Redesigning a minibinder for a Vibrio ComEA family protein, one step at a time

The target is a ComEA family DNA-binding protein from Vibrio, possibly just one domain of it. Proteins of this family help bacteria take up DNA from their surroundings. Everything below, structures and outcomes alike, is computed: the verdicts on binding are predictions of interface quality, and no experiment stands behind them.

Target sequence: MVATNTKAAKYEGIEITVNVNTASAQEIATMLKGIGEKKAKDIVEYRNEHGPFKTVADLTKVKGIGDATVKKNEERILL

The binder is a 78-residue minibinder built from helices and one strand.

Starting sequence: SEEEEEEAGDSPAARRRRKLRRIKRLIDRIEDLIENDPGVSTRLLRSMVREVRNLMSQLGMMEHFTVNLKPAGAAAQQ

Predicted complex (target, then binder):
């Protein structure tokens, strides 16, 4: 009987961080899940008008970005 | 601004956008392999992350972005 390899899962994911206060709209759309170029432009527009985001949760203040989208990306978002 | 689409052709903006799309595709594939192929080679995953980092370096993104493989053992303490 040949032993099967049961130790293949050495990694559980990929760590990505994105500074949402400095990244361009294109970069945000590339790196964050569920955020297309339209939403990313809205993020940049919001921070230009209201100042940099102070918390990750503040991203929900941008139209079309809800709690689910923020939760999906919370490990990726830096301020 | 909102001029013509500069992403077409060989402009610096077009080259940057193509590299960004490549980065996104690589990241999506890495995540898919980790989630759906528990036998995936660690050597393959590391080479793909290295390629993502190389593309990010070419775009000057490394100061504002990080990309690393997350070890399974490190997360077990939660």
């Amino acid at each position: 009987m040949v032993a099967t390899n049961t130790k293949a899962a050495k990694y559980e994911g990929i760590e990505i961080t994105v500074n949402v206060n400095t990244a361009s709209a294109q970069e945000i759309a590339t790196m964050l899940k569920g955020i297309g170029e339209k939403k990313a432009k809205d993020i940049v527009e919001y921070r230009n008008e209201h100042g940099p985001f102070k918390t990750v949760a503040d991203l929900t203040k941008v139209k079309g970005i809800g709690d689910a989208t923020v939760k999906k990306n919370e490990e990726r978002i830096l301020l | 601004s909102e001029e013509e689409e500069e992403e077409a052709g060989d402009s610096p903006a077009a080259r940057r956008r193509r590299k960004l799309r490549r980065i996104k595709r690589l990241i999506d594939r890495i995540e898919d392999l980790i989630e759906n192929d528990p036998g995936v080679s660690t050597r393959l995953l590391r080479s793909m992350v290295r390629e993502v980092r190389n593309l990010m370096s070419q775009l000057g993104m490394m100061e504002h972005f990080t990309v690393n493989l997350k070890p399974a053992g490190a997360a077990a303490q939660q």

In the model, the binder's strand, roughly residues 65 to 71, lines up beside the target's strand at Glu12 to Val18, and the two backbones hydrogen-bond along their length. The binder's first helix crosses the same site. Its Leu20, Ile27, Ile30 and Ile34 supply greasy contacts, while Arg16, Arg17 and Glu31 form salt bridges with the target's Glu27, Glu37 and the Lys33/Arg76 pair. Leu45 and Leu69 rest against the target's Tyr11.

Each design changes two residues of the parent sequence, which is the best design so far. A design becomes the new parent only if it is predicted to bind better; otherwise its changes are dropped.

The first design combines Glu31Leu and Ile34Leu, both on the first helix, and is predicted to bind worse than the parent sequence. Leu31 still touches the target's Ile14 but can no longer form salt bridges with Lys33 and Arg76. Leu34 keeps Tyr11 and Gly13 and loses Glu12. The missing charge at 31 is a likely cause, though the pair was tested together.

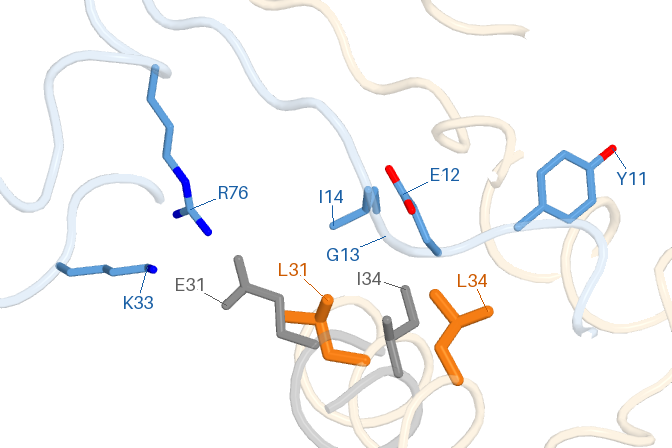
Glu31Leu and Ile34Leu near the target's Tyr11, Glu12, Gly13, Ile14, Lys33 and Arg76, with old side chains gray, new ones orange and target residues blue. These views use one predicted model apiece and draw its polar contacts as dashes; the discussion ignores those that don't recur across predictions.

Next come Ile34Val on the helix and Val67Thr on the strand. This design, too, is predicted to bind worse. Val34 holds on to the target's Glu12 and Gly13 but loses Tyr11, and Thr67 keeps Ile16 but loses Ile14. Both changes trim greasy surface, which probably weakens the fit.

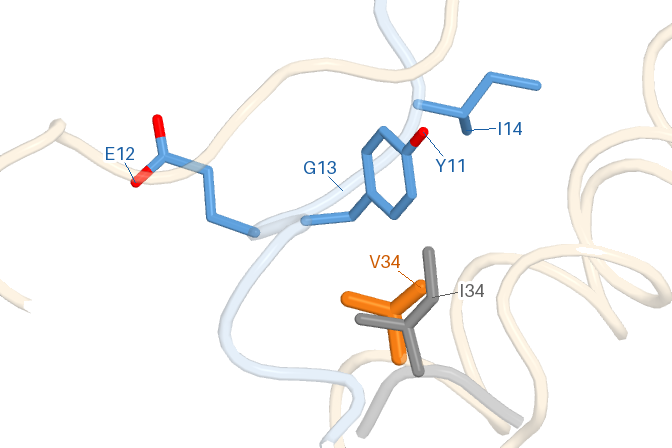
Ile34Val near the target's Tyr11, Glu12, Gly13 and Ile14.

Ile27Leu and Glu31Leu sit one helical turn apart. Together they are predicted to bind worse than the parent sequence. Leu27 keeps the target's Ile16 and Met31 and even adds Ile14, so lost greasy contact at 27 is not the problem. Leu31 again gives up the salt bridges to Lys33 and Arg76, which may be what costs the design.

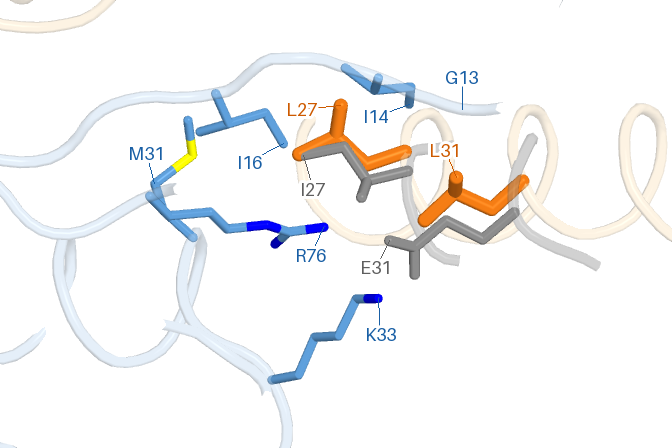
Ile27Leu and Glu31Leu near the target's Gly13, Ile14, Ile16, Met31, Lys33 and Arg76.

Leu45Val, on the second helix, is paired with Lys70Ile, on the strand. The prediction is about level with the parent sequence, which therefore stays. Val45 still rests on the target's Tyr11. Ile70 loses the salt bridge to Glu12 but gains contact with Ile14, and its backbone bonds to Glu12 and Gly13 survive. That surviving pairing may be why little changes.

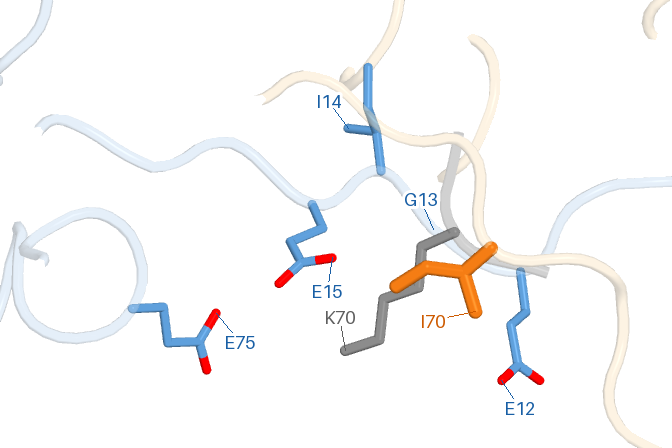
Lys70Ile near the target's Glu12, Gly13, Ile14, Glu15 and Glu75.

The following design carries Lys24Arg and Ile34Phe, both on the first helix, and is predicted to bind about as well as the parent sequence, so neither change is kept. Arg24 settles against the target's Thr30, which Lys24 only grazed. Phe34 touches the same Tyr11, Glu12 and Gly13 as isoleucine did, so a larger nonpolar group seems tolerated here.

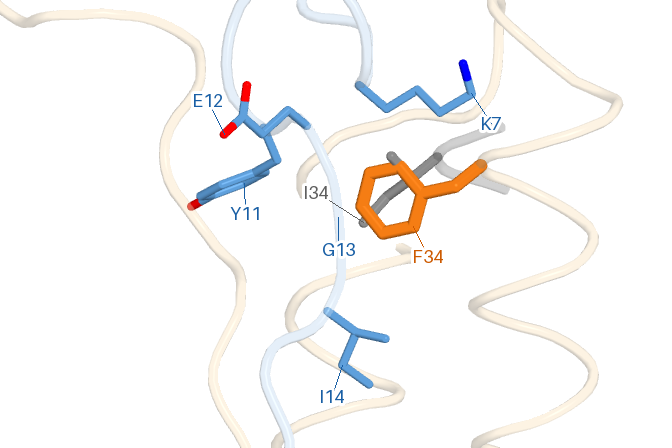
Ile34Phe near the target's Lys7, Tyr11, Glu12, Gly13 and Ile14.

Leu20Glu, on the helix, and Leu69Tyr, on the strand, are tried together and are predicted to bind far worse. Leu20 had rested on the target's Gln26 and Thr30; Glu20 has only slight contact with them. Tyr69 loses Tyr11, and the salt bridges from Arg16 and Arg17 vanish as well. A charged group is probably a poor stand-in for leucine at 20, but the pair cannot be separated.

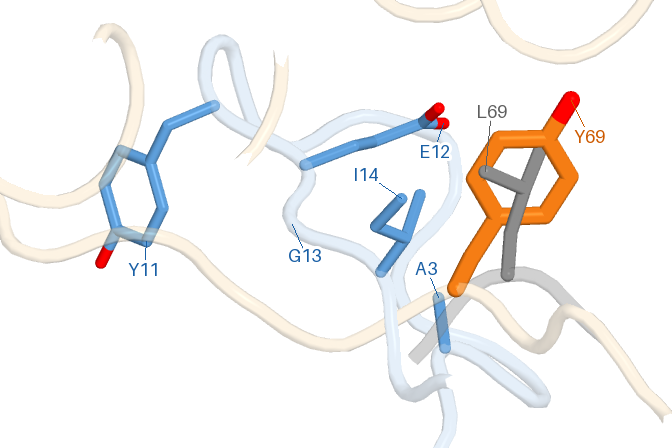
Leu69Tyr near the target's Ala3, Tyr11, Glu12, Gly13 and Ile14.

With Glu31Trp on the helix and Asn68His on the strand, the design is predicted to bind worse. Trp31 covers the target's Gly13 and Ile14 but cannot replace the salt bridges to Lys33 and Arg76. His68 keeps its backbone pairing with Glu15 and adds a side-chain hydrogen bond there. The lost charge at 31 again looks like the likelier weakness.

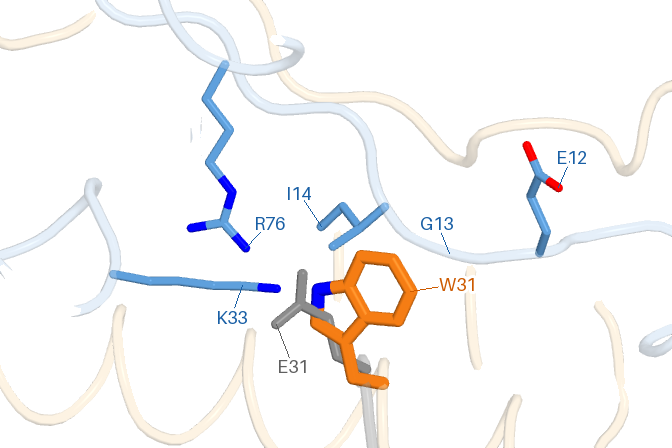
Glu31Trp near the target's Glu12, Gly13, Ile14, Lys33 and Arg76.

His64Leu, in the loop leading into the strand, joins Leu69Val. The result is predicted to bind worse than the parent sequence. At 64, the backbone hydrogen bond with the target's Asn19 disappears, leaving only slight contacts. Val69 still reaches Tyr11, with a smaller side chain. The lost backbone bond may account for part of the drop.

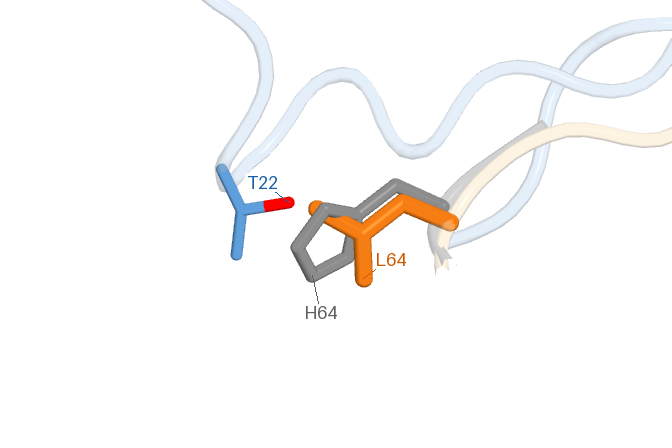
His64Leu near the target's Thr22.

Lys24Arg returns, this time with Ile27Met. Predicted binding is worse. Yet Met27 touches the same Ile16 and Met31 of the target as isoleucine did, and Arg24 only grazes Ala29 and Thr30. Little is lost beyond one contact between Lys70 and Gly13, so the contacts do not explain the result.

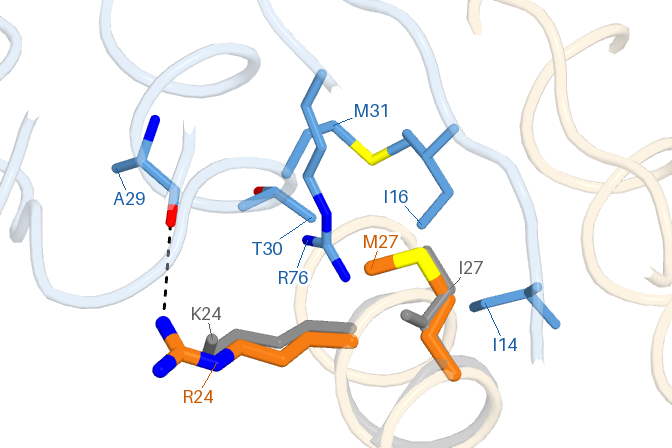
Ile27Met and Lys24Arg near the target's Ile14, Ile16, Ala29, Thr30, Met31 and Arg76.

Ile30Arg, in the middle of the helix, is combined with Pro71Gly, at the end of the strand, and the design is predicted to bind far worse. Ile30 had rested on the target's Ile14, and Pro71 had lightly touched Lys10, Tyr11 and Glu12. The new model is too uncertain for its contacts to be read. A positive charge facing Ile14 is a plausible culprit.

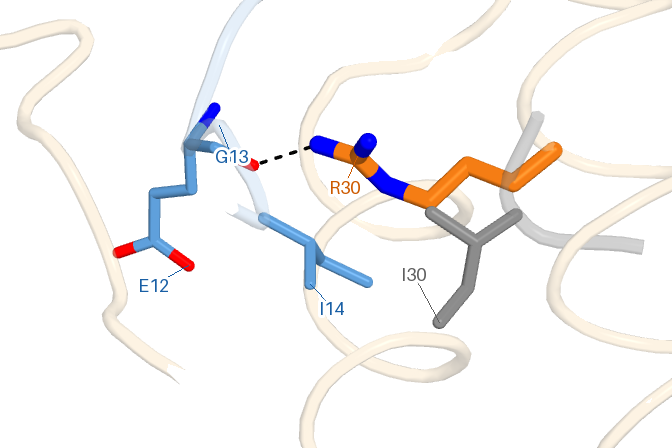
Ile30Arg near the target's Glu12, Gly13 and Ile14.

Leu20Met and Ile27Lys both fall on the helix. This design is predicted to bind far worse than the parent sequence. Met20 keeps the target's Thr30 and trades Gln26 for Glu27. Lys27 still touches Ile16 and Met31, but its positive charge now lies close to Arg76, and that repulsion probably hurts.

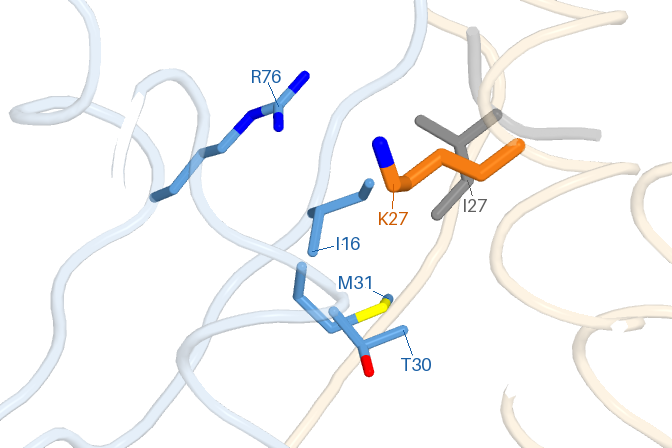
Ile27Lys near the target's Ile16, Thr30, Met31 and Arg76.

Pro38Trp and Val40Gly alter the loop between the helices. Predicted binding is about the same, and the parent sequence stands. Pro38 had only brushed the target's Ala8 and Ala9, and Trp38 finds no lasting contact. Val40 had none, and Gly40 lightly touches Lys10. This loop probably lies too far out to matter much.

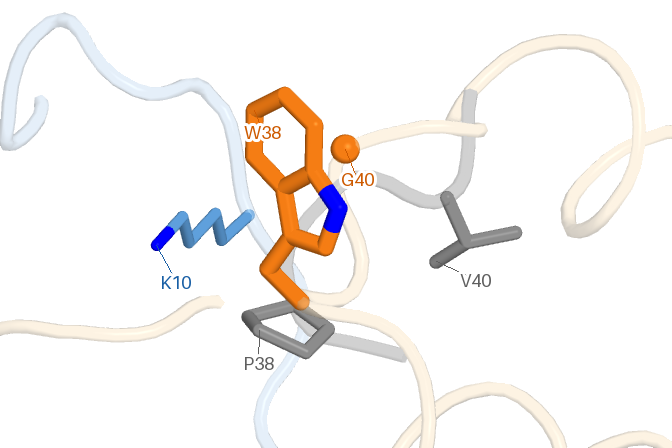
Pro38Trp and Val40Gly near the target's Lys10.

Lys24His and Thr42Glu place new polar groups on the two helices. The design is predicted to bind worse, although its contacts look richer. The His24 side chain hydrogen-bonds to the backbone of the target's Thr30, while Glu42 forms a salt bridge with Lys10 and a hydrogen bond with Tyr11. Nothing in these contacts explains the decline: added polar bonds do not guarantee a better prediction.

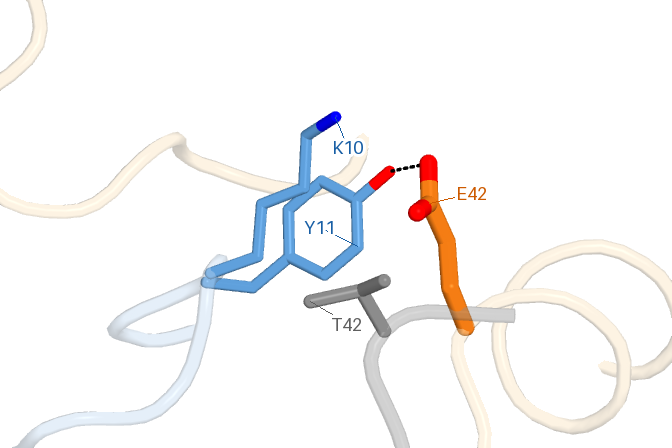
Thr42Glu near the target's Lys10 and Tyr11.

Thr66Tyr and Leu69Ser both sit on the strand, and with them the design is predicted to bind worse. Tyr66 keeps the backbone pairing with the target's Thr17 but loses the threonine side chain's hydrogen bond. Ser69 no longer rests on Tyr11. The binder also shifts on the target, and Ile30 and Glu31 lose Ile14. Serine is probably too small and polar to replace leucine's contact.

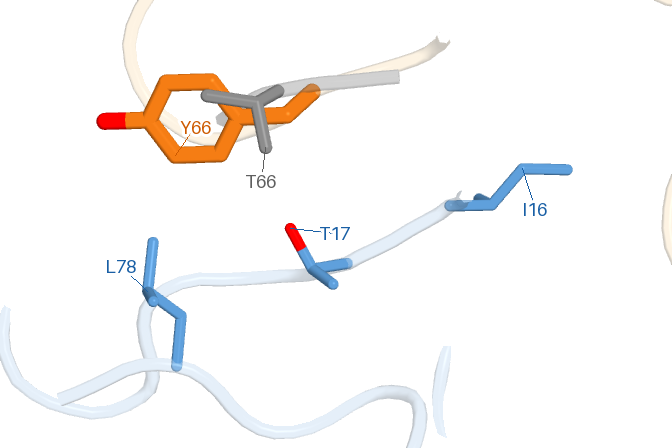
Thr66Tyr near the target's Ile16, Thr17 and Leu78.

Leu69Trp and Lys70Phe put two aromatic rings side by side on the strand. The pair is predicted to bind worse than the parent sequence. Trp69 moves from the target's Tyr11 to Glu12 and Gly13, and Phe70 loses the salt bridge and backbone bond to Glu12. Ile34 and Thr42 also let go of Tyr11. Two bulky rings may simply crowd this edge.

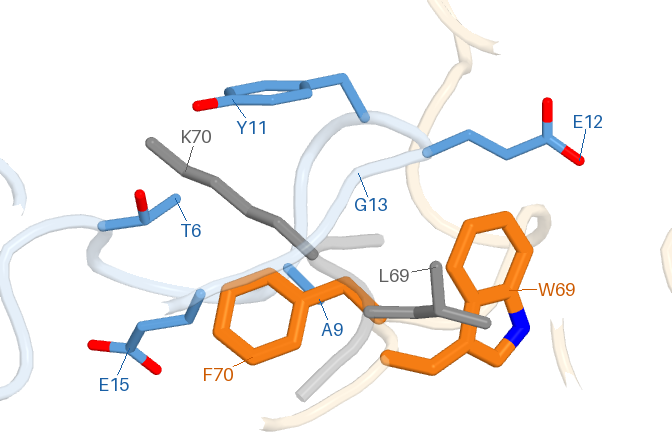
Lys70Phe and Leu69Trp near the target's Thr6, Ala9, Tyr11, Glu12, Gly13 and Glu15, with the old binder laid onto the new pose.

Thr42Ser, on the second helix, and Phe65Ala, at the start of the strand, are predicted to bind far better, and both enter the parent sequence. Ser42 keeps the target's Lys10 and Tyr11. Ala65 keeps Val18 but drops Glu27 and Met31, while the binder's Met61 now touches Met31. That contact also appeared in earlier designs that did not improve, so the contacts leave the size of this gain unexplained.

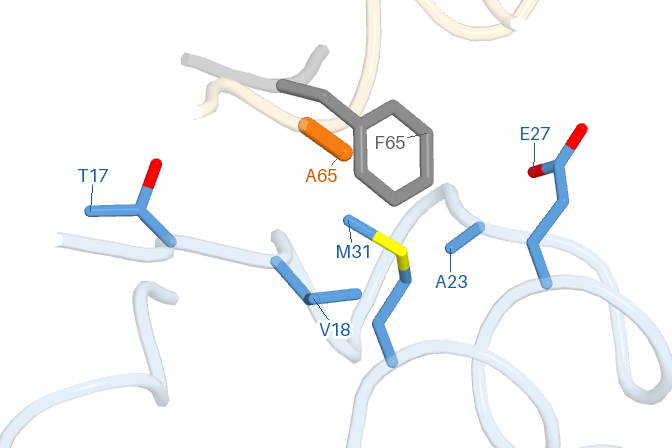
Phe65Ala near the target's Thr17, Val18, Ala23, Glu27 and Met31.

On this new parent, Ile27Met is tried again, now with Pro71Glu. The design is predicted to bind better, and both changes are kept. Met27 retains the target's Ile16 and Met31 but loses Ile14. Glu71 rests on Tyr11, which Pro71 only grazed; its longer, more flexible side chain may help. Lys24 also hydrogen-bonds to the backbone of Ala29, while Lys70 exchanges its Glu12 salt bridge for contact with Ile14.

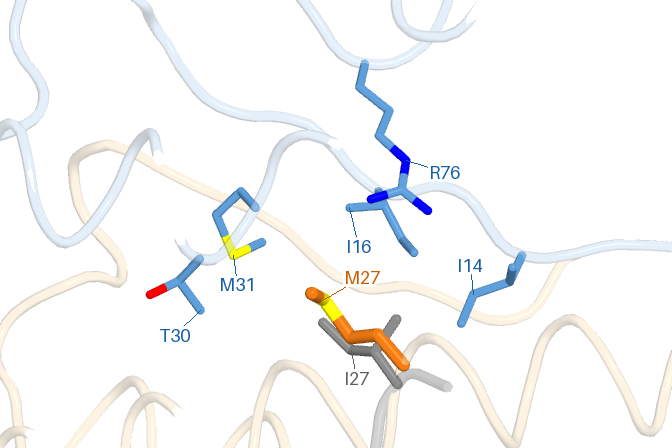
Ile27Met near the target's Ile14, Ile16, Thr30, Met31 and Arg76.

This last design is the best overall, predicted to bind far better than the starting one, with Ile27Met, Thr42Ser, Phe65Ala and Pro71Glu.

Best sequence: SEEEEEEAGDSPAARRRRKLRRIKRLMDRIEDLIENDPGVSSRLLRSMVREVRNLMSQLGMMEHATVNLKEAGAAAQQ

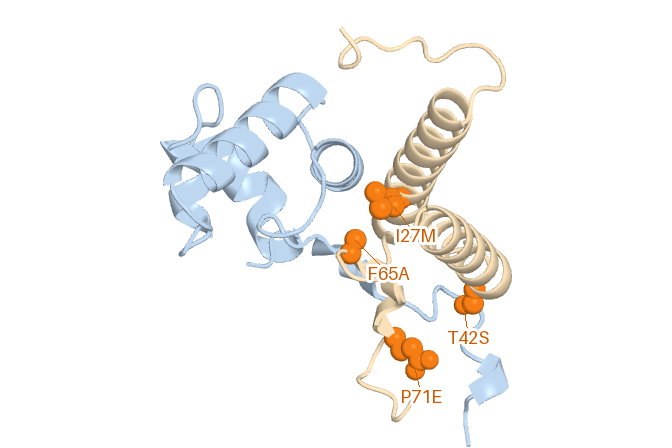
The whole complex, with the target pale blue, the binder pale orange and the side chains that differ from the start shown as orange spheres.

What does this target want from a binder? The predictions favor a strand that pairs with the target's Glu12 to Thr17, backbone to backbone. Along it, Thr66 suits Thr17, and Leu69 suits Tyr11: tyrosine, valine, serine and tryptophan at 69 all came with worse predictions, though always beside another change. Position 70 is more forgiving, since isoleucine was neutral in its pair and the best design lacks the lysine's salt bridge. Alanine at 65 and glutamate at 71 belong to the improved pairs, without proof that either is the cause.

On the first helix, the predictions favor nonpolar side chains at 20, 27, 30 and 34, facing the target's Thr30, Met31, Ile16, Ile14 and Gly13. Charge at 20, 27 or 30 accompanied the steepest losses. Methionine at 27 did worse in one pairing and better in another, so its value depends on context or on its partner. Position 31 wants a negative charge for Lys33 and Arg76; leucine and tryptophan there always came with worse predictions. Arg16 and Arg17 suit the target's acidic Glu27 and Glu37.

What to avoid, then, is charge among the greasy helix contacts, a neutral residue at 31, and bulky aromatics side by side at 69 and 70. Extra contacts alone are no safe guide, because some designs gained them and were still predicted to bind worse.